# A minibinder for a Methylovulum DUF3718 protein

The target is a DUF3718 domain-containing protein from Methylovulum.

Target sequence: MNTAKTLLSLFALSIATGSSHAAPPALTTASFIKHELSFEQCQQSTKEIMGKMNLEIEDHGNGTIGGFGEQSVAVVNCHRLDDATYVQIAVSSQKQEAAETIMHYLTSYLRSHAGNQGTNPPGSAIKPGYPQ

Starting binder sequence: DDFDNLSFEEIKKKLEAMAEAVKNEDEDEIEEVRHLLQQAIKKLMKNHPFSPREKFELLILVVEV

Here is the predicted structure of the unmutated complex.
């Protein structure tokens, strides 16, 4: 019998009662393991792509990096494994499209770099998701 | 059980406690609770006007489970 599942289910039901006078804020997540991306490269690449998206960067120094926009908040966690980096990303925004765009840029930049492919970010046209 | 009057810190502590409660379970159980935690946080963000800083702290919970 899983007490934690029961508590989380009841908790979720309790907070759902006031739903949907406004469009719900978006939350999207992704995770992956990248063998040819070091912990240091993960942190540097995350700050690079957040900067290209004009997010205000907050580097905690321990692998967690926050990016703040006017409508959006993104968090990337770079976690050191023995021979790889475990990357976890969450994005929340007032608009679903903004959350998906930020997630797309974060995952595309981080998944496609390291190792033999080398050096250039995908998306040569840097389109900010939204102006500041 | 009375979530209506909880502060952000109290909500965060309850979510952290629920995540901690399953850390010794099977990977299947942990994955299910991770999904439920994400759904609960999404609903909280829909129903509460959290500041960007508070949203950041909740997102950290999402990425660490």
């Amino acid at each position: 019998m899983n007490t934690a599942k029961t508590l989380l289910s009841l908790f979720a039901l309790s907070i759902a009662t006031g739903s949907s006078h406004a469009a719900p804020p978006a939350l999207t997540t992704a995770s992956f393991i990248k063998h040819e991306l070091s912990f240091e490269q993960c942190q540097q690449s995350t700050k690079e792509i957040m900067g290209k998206m004009n997010l205000e960067i907050e580097d905690h120094g321990n692998g967690t990096i926050g990016g703040f926009g006017e409508q959006s908040v993104a968090v990337v966690n770079c976690h050191r494994l023995d021979d790889a980096t475990y990357v976890q990303i969450a994005v929340s925004s007032q608009k679903q499209e903004a959350a998906e765009t930020i997630m797309h840029y974060l995952t595309s930049y981080l998944r496609s770099h390291a190792g033999n492919q080398g050096t250039n970010p995908p998306g040569s046209a840097i389109k900010p998701g939204y102006p500041q | 059980d009375d979530f209506d009057n909880l502060s952000f810190e109290e909500i965060k502590k309850k979510l952290e406690a629920m995540a901690e409660a399953v850390k010794n379970e099977d990977e299947d159980e942990i994955e299910e609770v991770r999904h439920l935690l994400q759904q609960a946080i999404k609903k909280l963000m829909k129903n509460h006007p959290f500041s960007p800083r508070e949203k950041f702290e909740l997102l950290i919970l999402v990425v660490e489970v």

All structures and binding outcomes here are computed predictions, not measurements.

## The target's N-terminal segment and strands

The first candidate carries L44T and E64L. Binder Leu44, in helix 2, rests against target Phe11 and Ile15, while loop residue Glu64 grazes target Thr64 and Asn77. By the model's reckoning, the variant is about as good a binder as the starting design, which remains the baseline. Both new side chains make only faint contact, suggesting that Leu44's packing is dispensable.

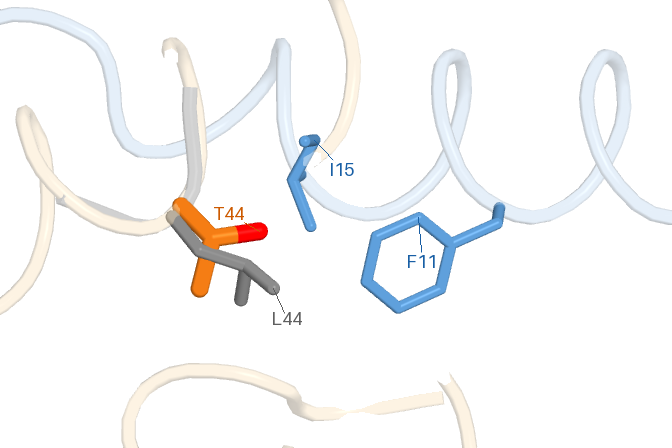
L44T beside target Phe11 and Ile15, with the old side chain gray, the new one orange and target residues blue. Each close-up shows one of several predicted models, with close polar atoms joined by dashes; the discussion ignores those that don't recur across predictions.

Next come F3Y and V63S. Binder Phe3, in helix 1, touches target Phe11 and Ser14. Val63, in helix 3, lies against target Asn77 and Gln88 through Ala90, with a backbone hydrogen bond to Gln88. The variant's predicted affinity sinks below the baseline. No reliable pose emerges; lost nonpolar contact at position 63 is a plausible cause, though F3Y may contribute.

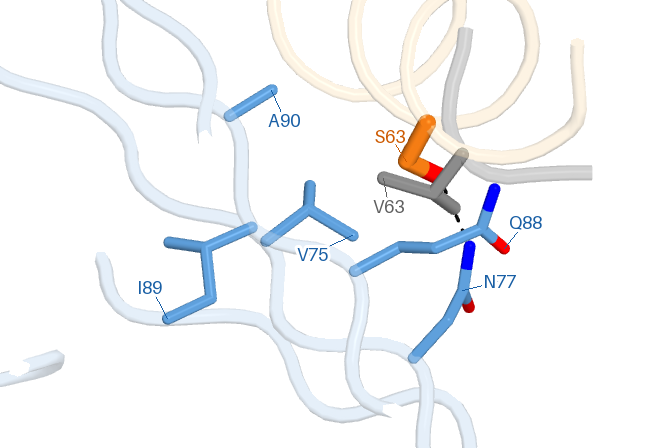
V63S with target Val75, Asn77, Gln88, Ile89 and Ala90.

M18Y and L59D alter binder Met18, which meets target Leu7, Leu8 and Phe11, and binder Leu59, which covers target Val73, Val75 and Ala90 through Ser92. The variant loses much of its predicted affinity and cannot be placed with confidence. Burying a charge on that largely nonpolar patch is probably costly, although the tyrosine's effect is not separated.

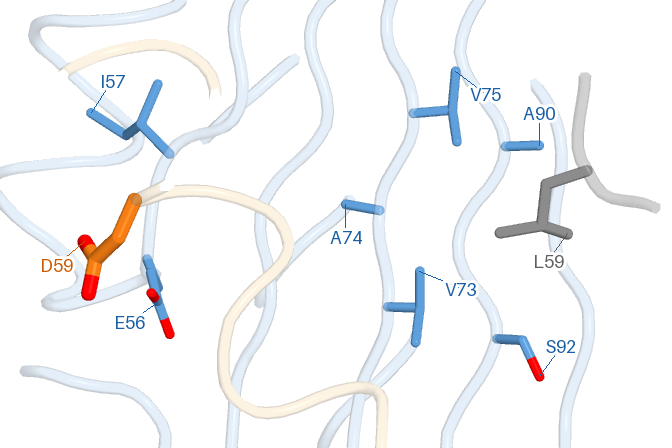
L59D laid onto the earlier pose, near target Val73, Val75, Ala90 and Ser92.

L36M and L59I change binder Leu36, a neighbor of target Leu8, and the same Leu59. Basically, the pair pushes predicted binding nowhere, and the baseline stands. Met36 still meets Leu8, while Ile59 keeps target Val73, Val75 and Ala90 and reaches Leu27 and Ala74. The patch appears to accept another hydrophobic shape.

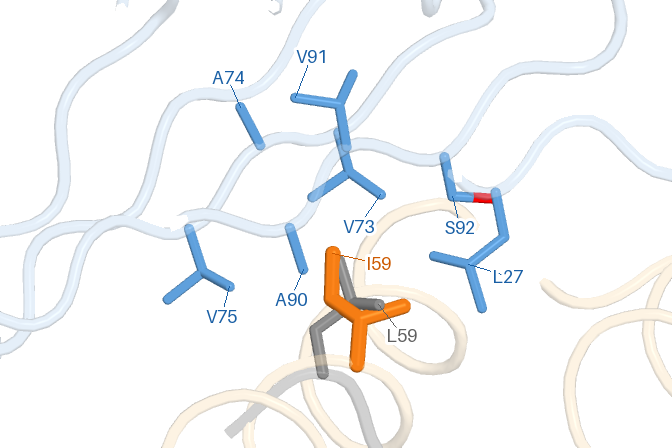
L59I among target Leu27, Val73, Val75 and Ala90.

## Around target Thr64, Gln88 and Pro25

I60K and V65L replace binder Ile60, which brushes target Thr64 and Val75, and terminal Val65, which has no steady partner. Benchmarked against the baseline, the variant ranks higher for predicted binding, and both mutations carry forward. Lys60 settles against target Thr64, Leu65 skims target Gln88, and binder Arg34 gains a hydrogen bond to that glutamine. Lysine may suit this polar spot, but either mutation could be responsible.

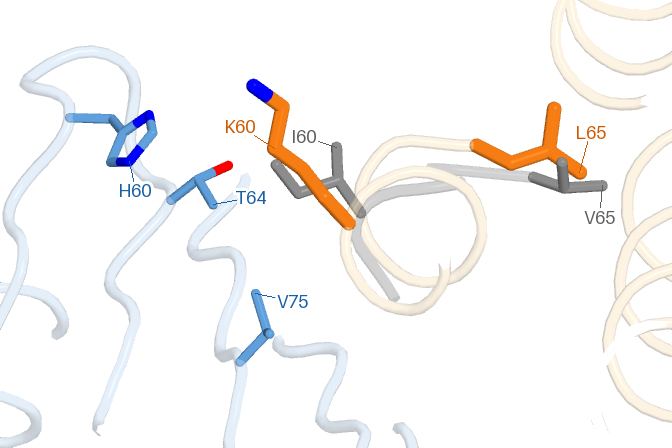
The I60K and V65L candidate, with target His60, Thr64 and Val75.

M45F and K55Q follow. Binder Met45, in helix 2, contacts target Pro25 and Ser92; Lys55, in helix 3, only grazes those residues, Val73 and Gln94. By the model's reckoning, the variant is a stronger binder, and it becomes the baseline. Both new residues lie against target Pro25, and Gln55 hydrogen-bonds to target Ser92. That bond may help, as may the pairing of an aromatic ring with proline.

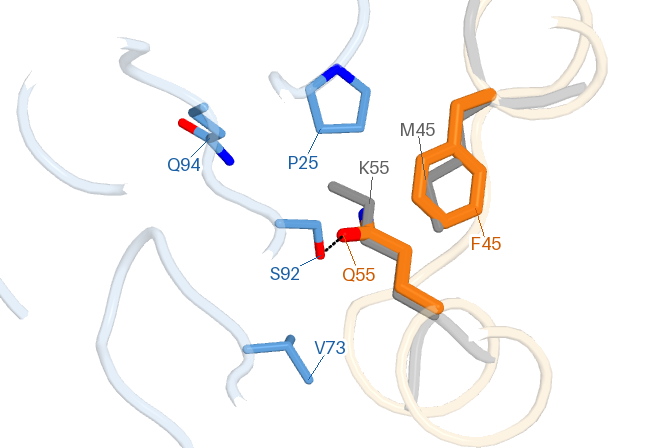
K55Q and M45F near target Pro25, Val73, Ser92 and Gln94.

R34E and L65F change the binder residues that respectively hydrogen-bond to and skim target Gln88. Predicted affinity falls far below the baseline. Neither replacement holds a steady contact, and binder Val63 loses its backbone bond to Gln88. Unraveling these hydrogen bonds probably accounts for the drop.

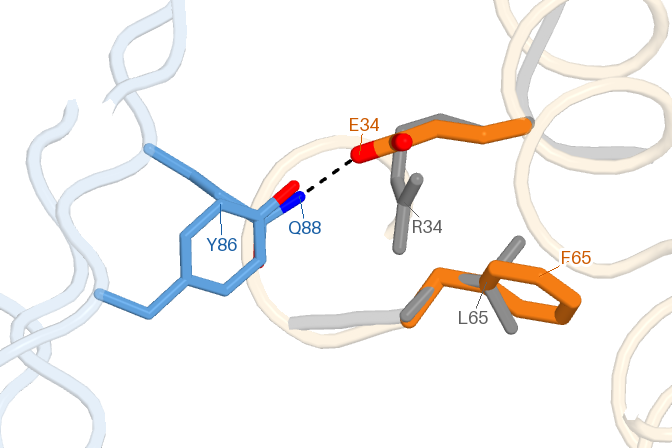
R34E and L65F with target Tyr86 and Gln88.

E25K and F45K put lysines at binder Glu25, a loop residue without a steady partner, and Phe45, beside target Pro25. The variant loses predicted affinity. Lys25 stays unengaged, while Lys45 keeps Pro25 and hydrogen-bonds to target Ser92 and the Ala26 backbone. The pose shifts and helix 1 sheds contacts. The new bonds may not repay the cost of stripping water from a charge.

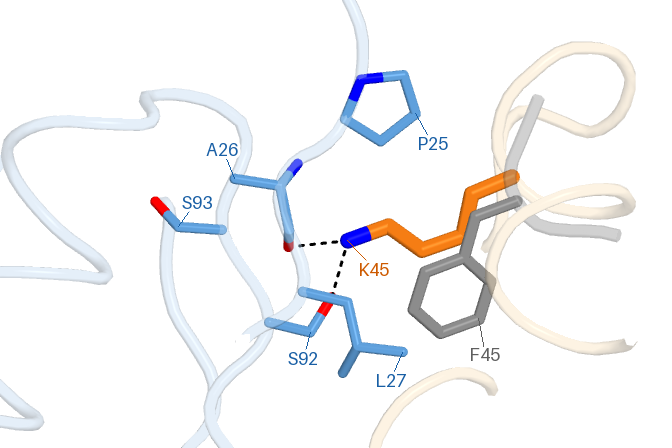
F45K beside target Pro25, Ala26, Leu27 and Ser92.

## Contacts along the binder's three helices

M18W and R34H replace binder Met18, against target Leu7, Leu8 and Phe11, and Arg34, bonded to target Gln88. The pair pushes predicted binding sharply downward. Trp18 trades Phe11 for target Ala4, bonding to its backbone, while His34 only brushes target Tyr86 and Gln88. Histidine may be too short to replace arginine, though tryptophan's bulk could also matter.

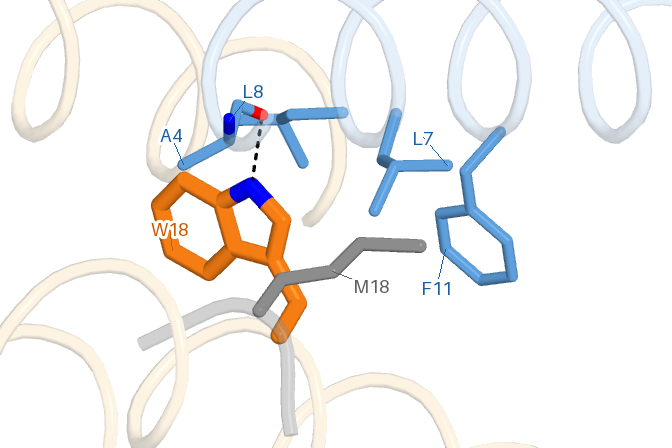
M18W with target Ala4, Leu7, Leu8 and Phe11.

K60Y and V63D alter binder Lys60, on target Thr64, and Val63, seated among target Val75, Asn77 and Gln88 through Ala90. Against the baseline, the variant ranks far lower for predicted binding. Its placement is uncertain, as with V63S. Together these candidates suggest that position 63 needs a nonpolar side chain, though neither isolates it.

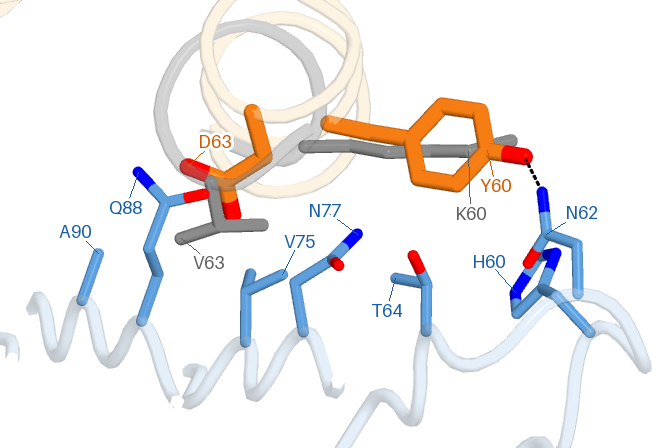
V63D and K60Y with target Thr64, Val75, Asn77 and Gln88.

E29Y and F45W enlarge binder Glu29, which grazes target Asn2 and Lys5, and Phe45, the partner of target Pro25. By the model's reckoning, the variant is a far weaker binder than the baseline. Tyr29 engages target Lys5 and Leu8, and Trp45 adds target Ser92, but binder Glu32 loses its salt bridge to Lys5. That loss may outweigh the added packing; the contacts alone do not settle it.

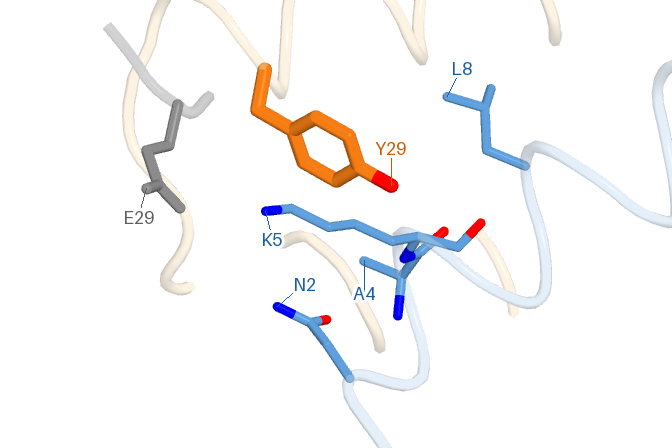
E29Y near target Asn2, Ala4, Lys5 and Leu8.

L36D and P52L change binder Leu36, now against target Lys5 and Leu8, and Pro52, in helix 3, which lightly touches target Phe68 and Val73. Predicted affinity rises above the baseline, and both mutations are kept. Leu52 nestles against target Phe68 and Gln71 through Val73, while Asp36 has no steady partner.

The pose also shifts: binder Phe3 and Leu15 leave target Phe11, and binder Ile41 and Phe45 meet target Leu27. Leucine probably fills space that proline could not, while aspartate may release the target's N-terminal segment.

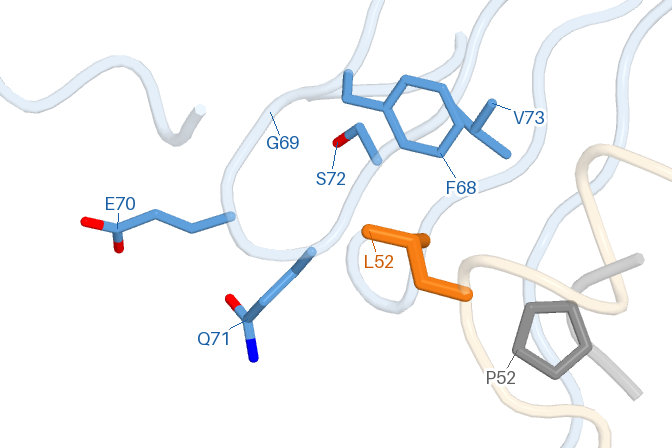
P52L, with the old binder laid onto the new pose, beside target Phe68 through Val73.

## The strand surface from target Thr29 to Phe68

Q38E and L59M come next. Binder Gln38 lies along target Leu27 through Thr29, hydrogen-bonding to Thr29, and Leu59 covers target Val75, Ala90 and Val91. The variant roughly keeps its predicted affinity and is not adopted. Glu38 preserves the hydrogen bonds, and Met59 also reaches target Leu27, Val73 and Ser92. Leucine apparently already does enough here.

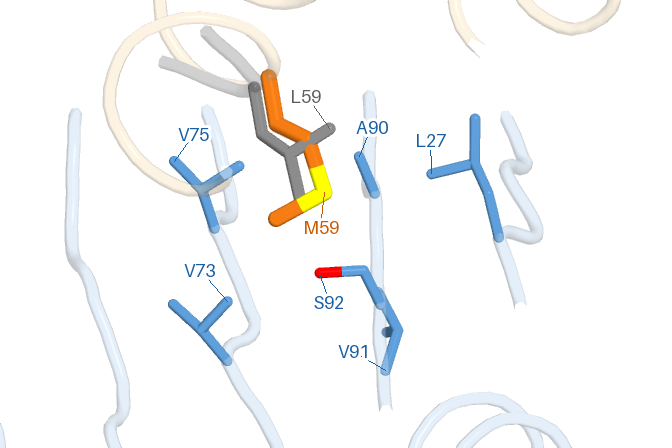
L59M among target Leu27, Val73, Val75 and Ala90 through Ser92.

E57L and V62M alter binder Glu57, which lacks a steady contact, and Val62, which skims target Gln88. Basically, they leave predicted binding where it is, so the baseline holds. Leu57 remains unengaged and Met62 reaches target Thr29, suggesting that both positions are peripheral.

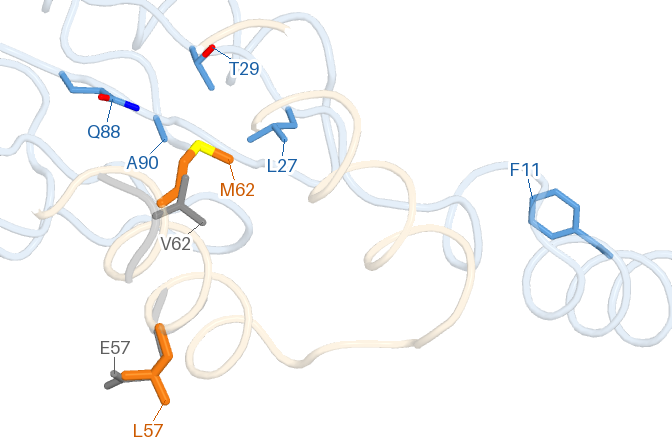
The V62M and E57L candidate, with target Leu27, Thr29, Gln88 and Ala90.

L59M and V62M are then combined, replacing the binder's leucine over target Val75 and its valine near target Gln88. Benchmarked against the baseline, the variant ranks about equally for predicted binding and is set aside. Each methionine repeats its earlier contacts, while binder Phe45 loses target Ser92. Contact may simply be redistributed.

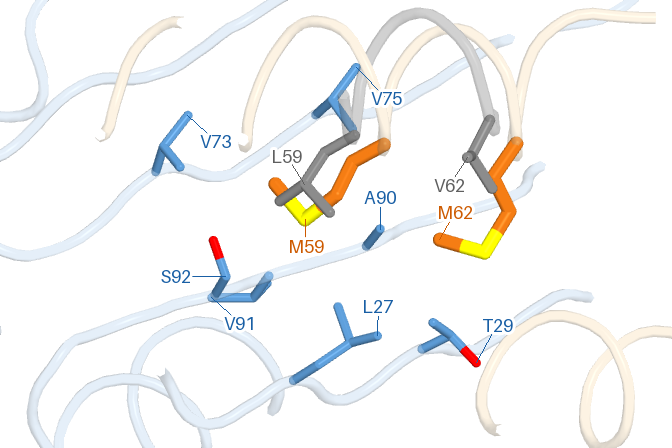
L59M and V62M with target Leu27, Thr29, Val75 and Ser92.

Q38L and F56V replace binder Gln38, bonded to target Thr29, and Phe56, which spans target His60, Gly66, Phe68, Val73 and Val75. By the model's reckoning, the variant binds far more weakly than the baseline. Leu38 still touches Thr29 but loses the hydrogen bonds, and Val56 reaches only Phe68 and Val73. Either loss could explain the result.

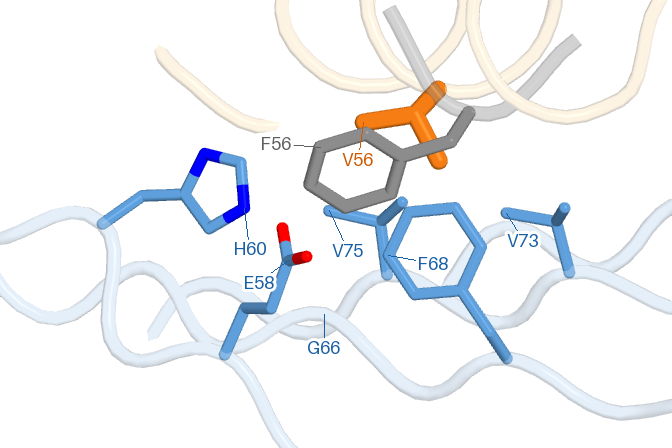
F56V with target His60, Gly66, Phe68, Val73 and Val75.

## The whole interface

The best design carries L36D, M45F, P52L, K55Q, I60K and V65L. Its predicted binding is far better than the starting design's, and its interface is modelled with confidence.

Final binder sequence: DDFDNLSFEEIKKKLEAMAEAVKNEDEDEIEEVRHDLQQAIKKLFKNHPFSLREQFELLKLVVEL

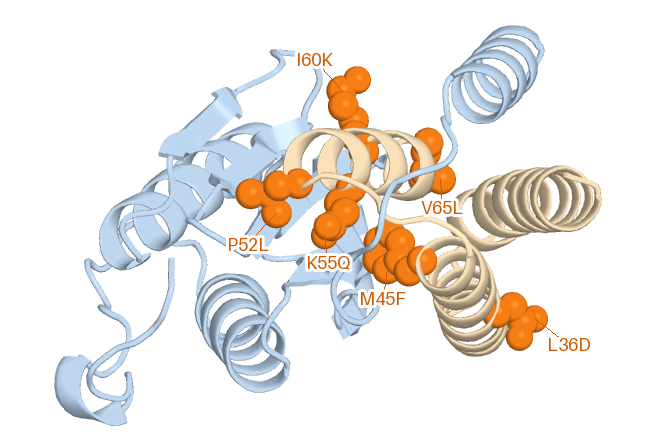
The final complex, with the target pale blue, the binder pale orange and side chains that differ from the start as orange spheres.

The predictions favor a hydrophobic face on binder helix 3, laid across the target's strands: leucine at 52, phenylalanine at 56, leucine or a similar nonpolar residue at 59, and valine at 63. From helix 2, Phe45 covers target Pro25 and Leu27. Contact with target Lys5 through Ala16 appears dispensable.

Around this core, they favor polar partners: binder Arg34 and Gln38 for target Thr29 in the final pose, Gln55 for target Ser92, Arg53 for target Glu58, and Lys60 and Glu64 for target Thr64.

Because mutations come in pairs, individual blame is uncertain. Still, the predictions argue against aspartate at binder position 59, serine or aspartate at 63, a small residue at 56, lysine or tryptophan at 45, large aromatics at 18 or 29, and giving up the hydrogen bonds at 34 or 38.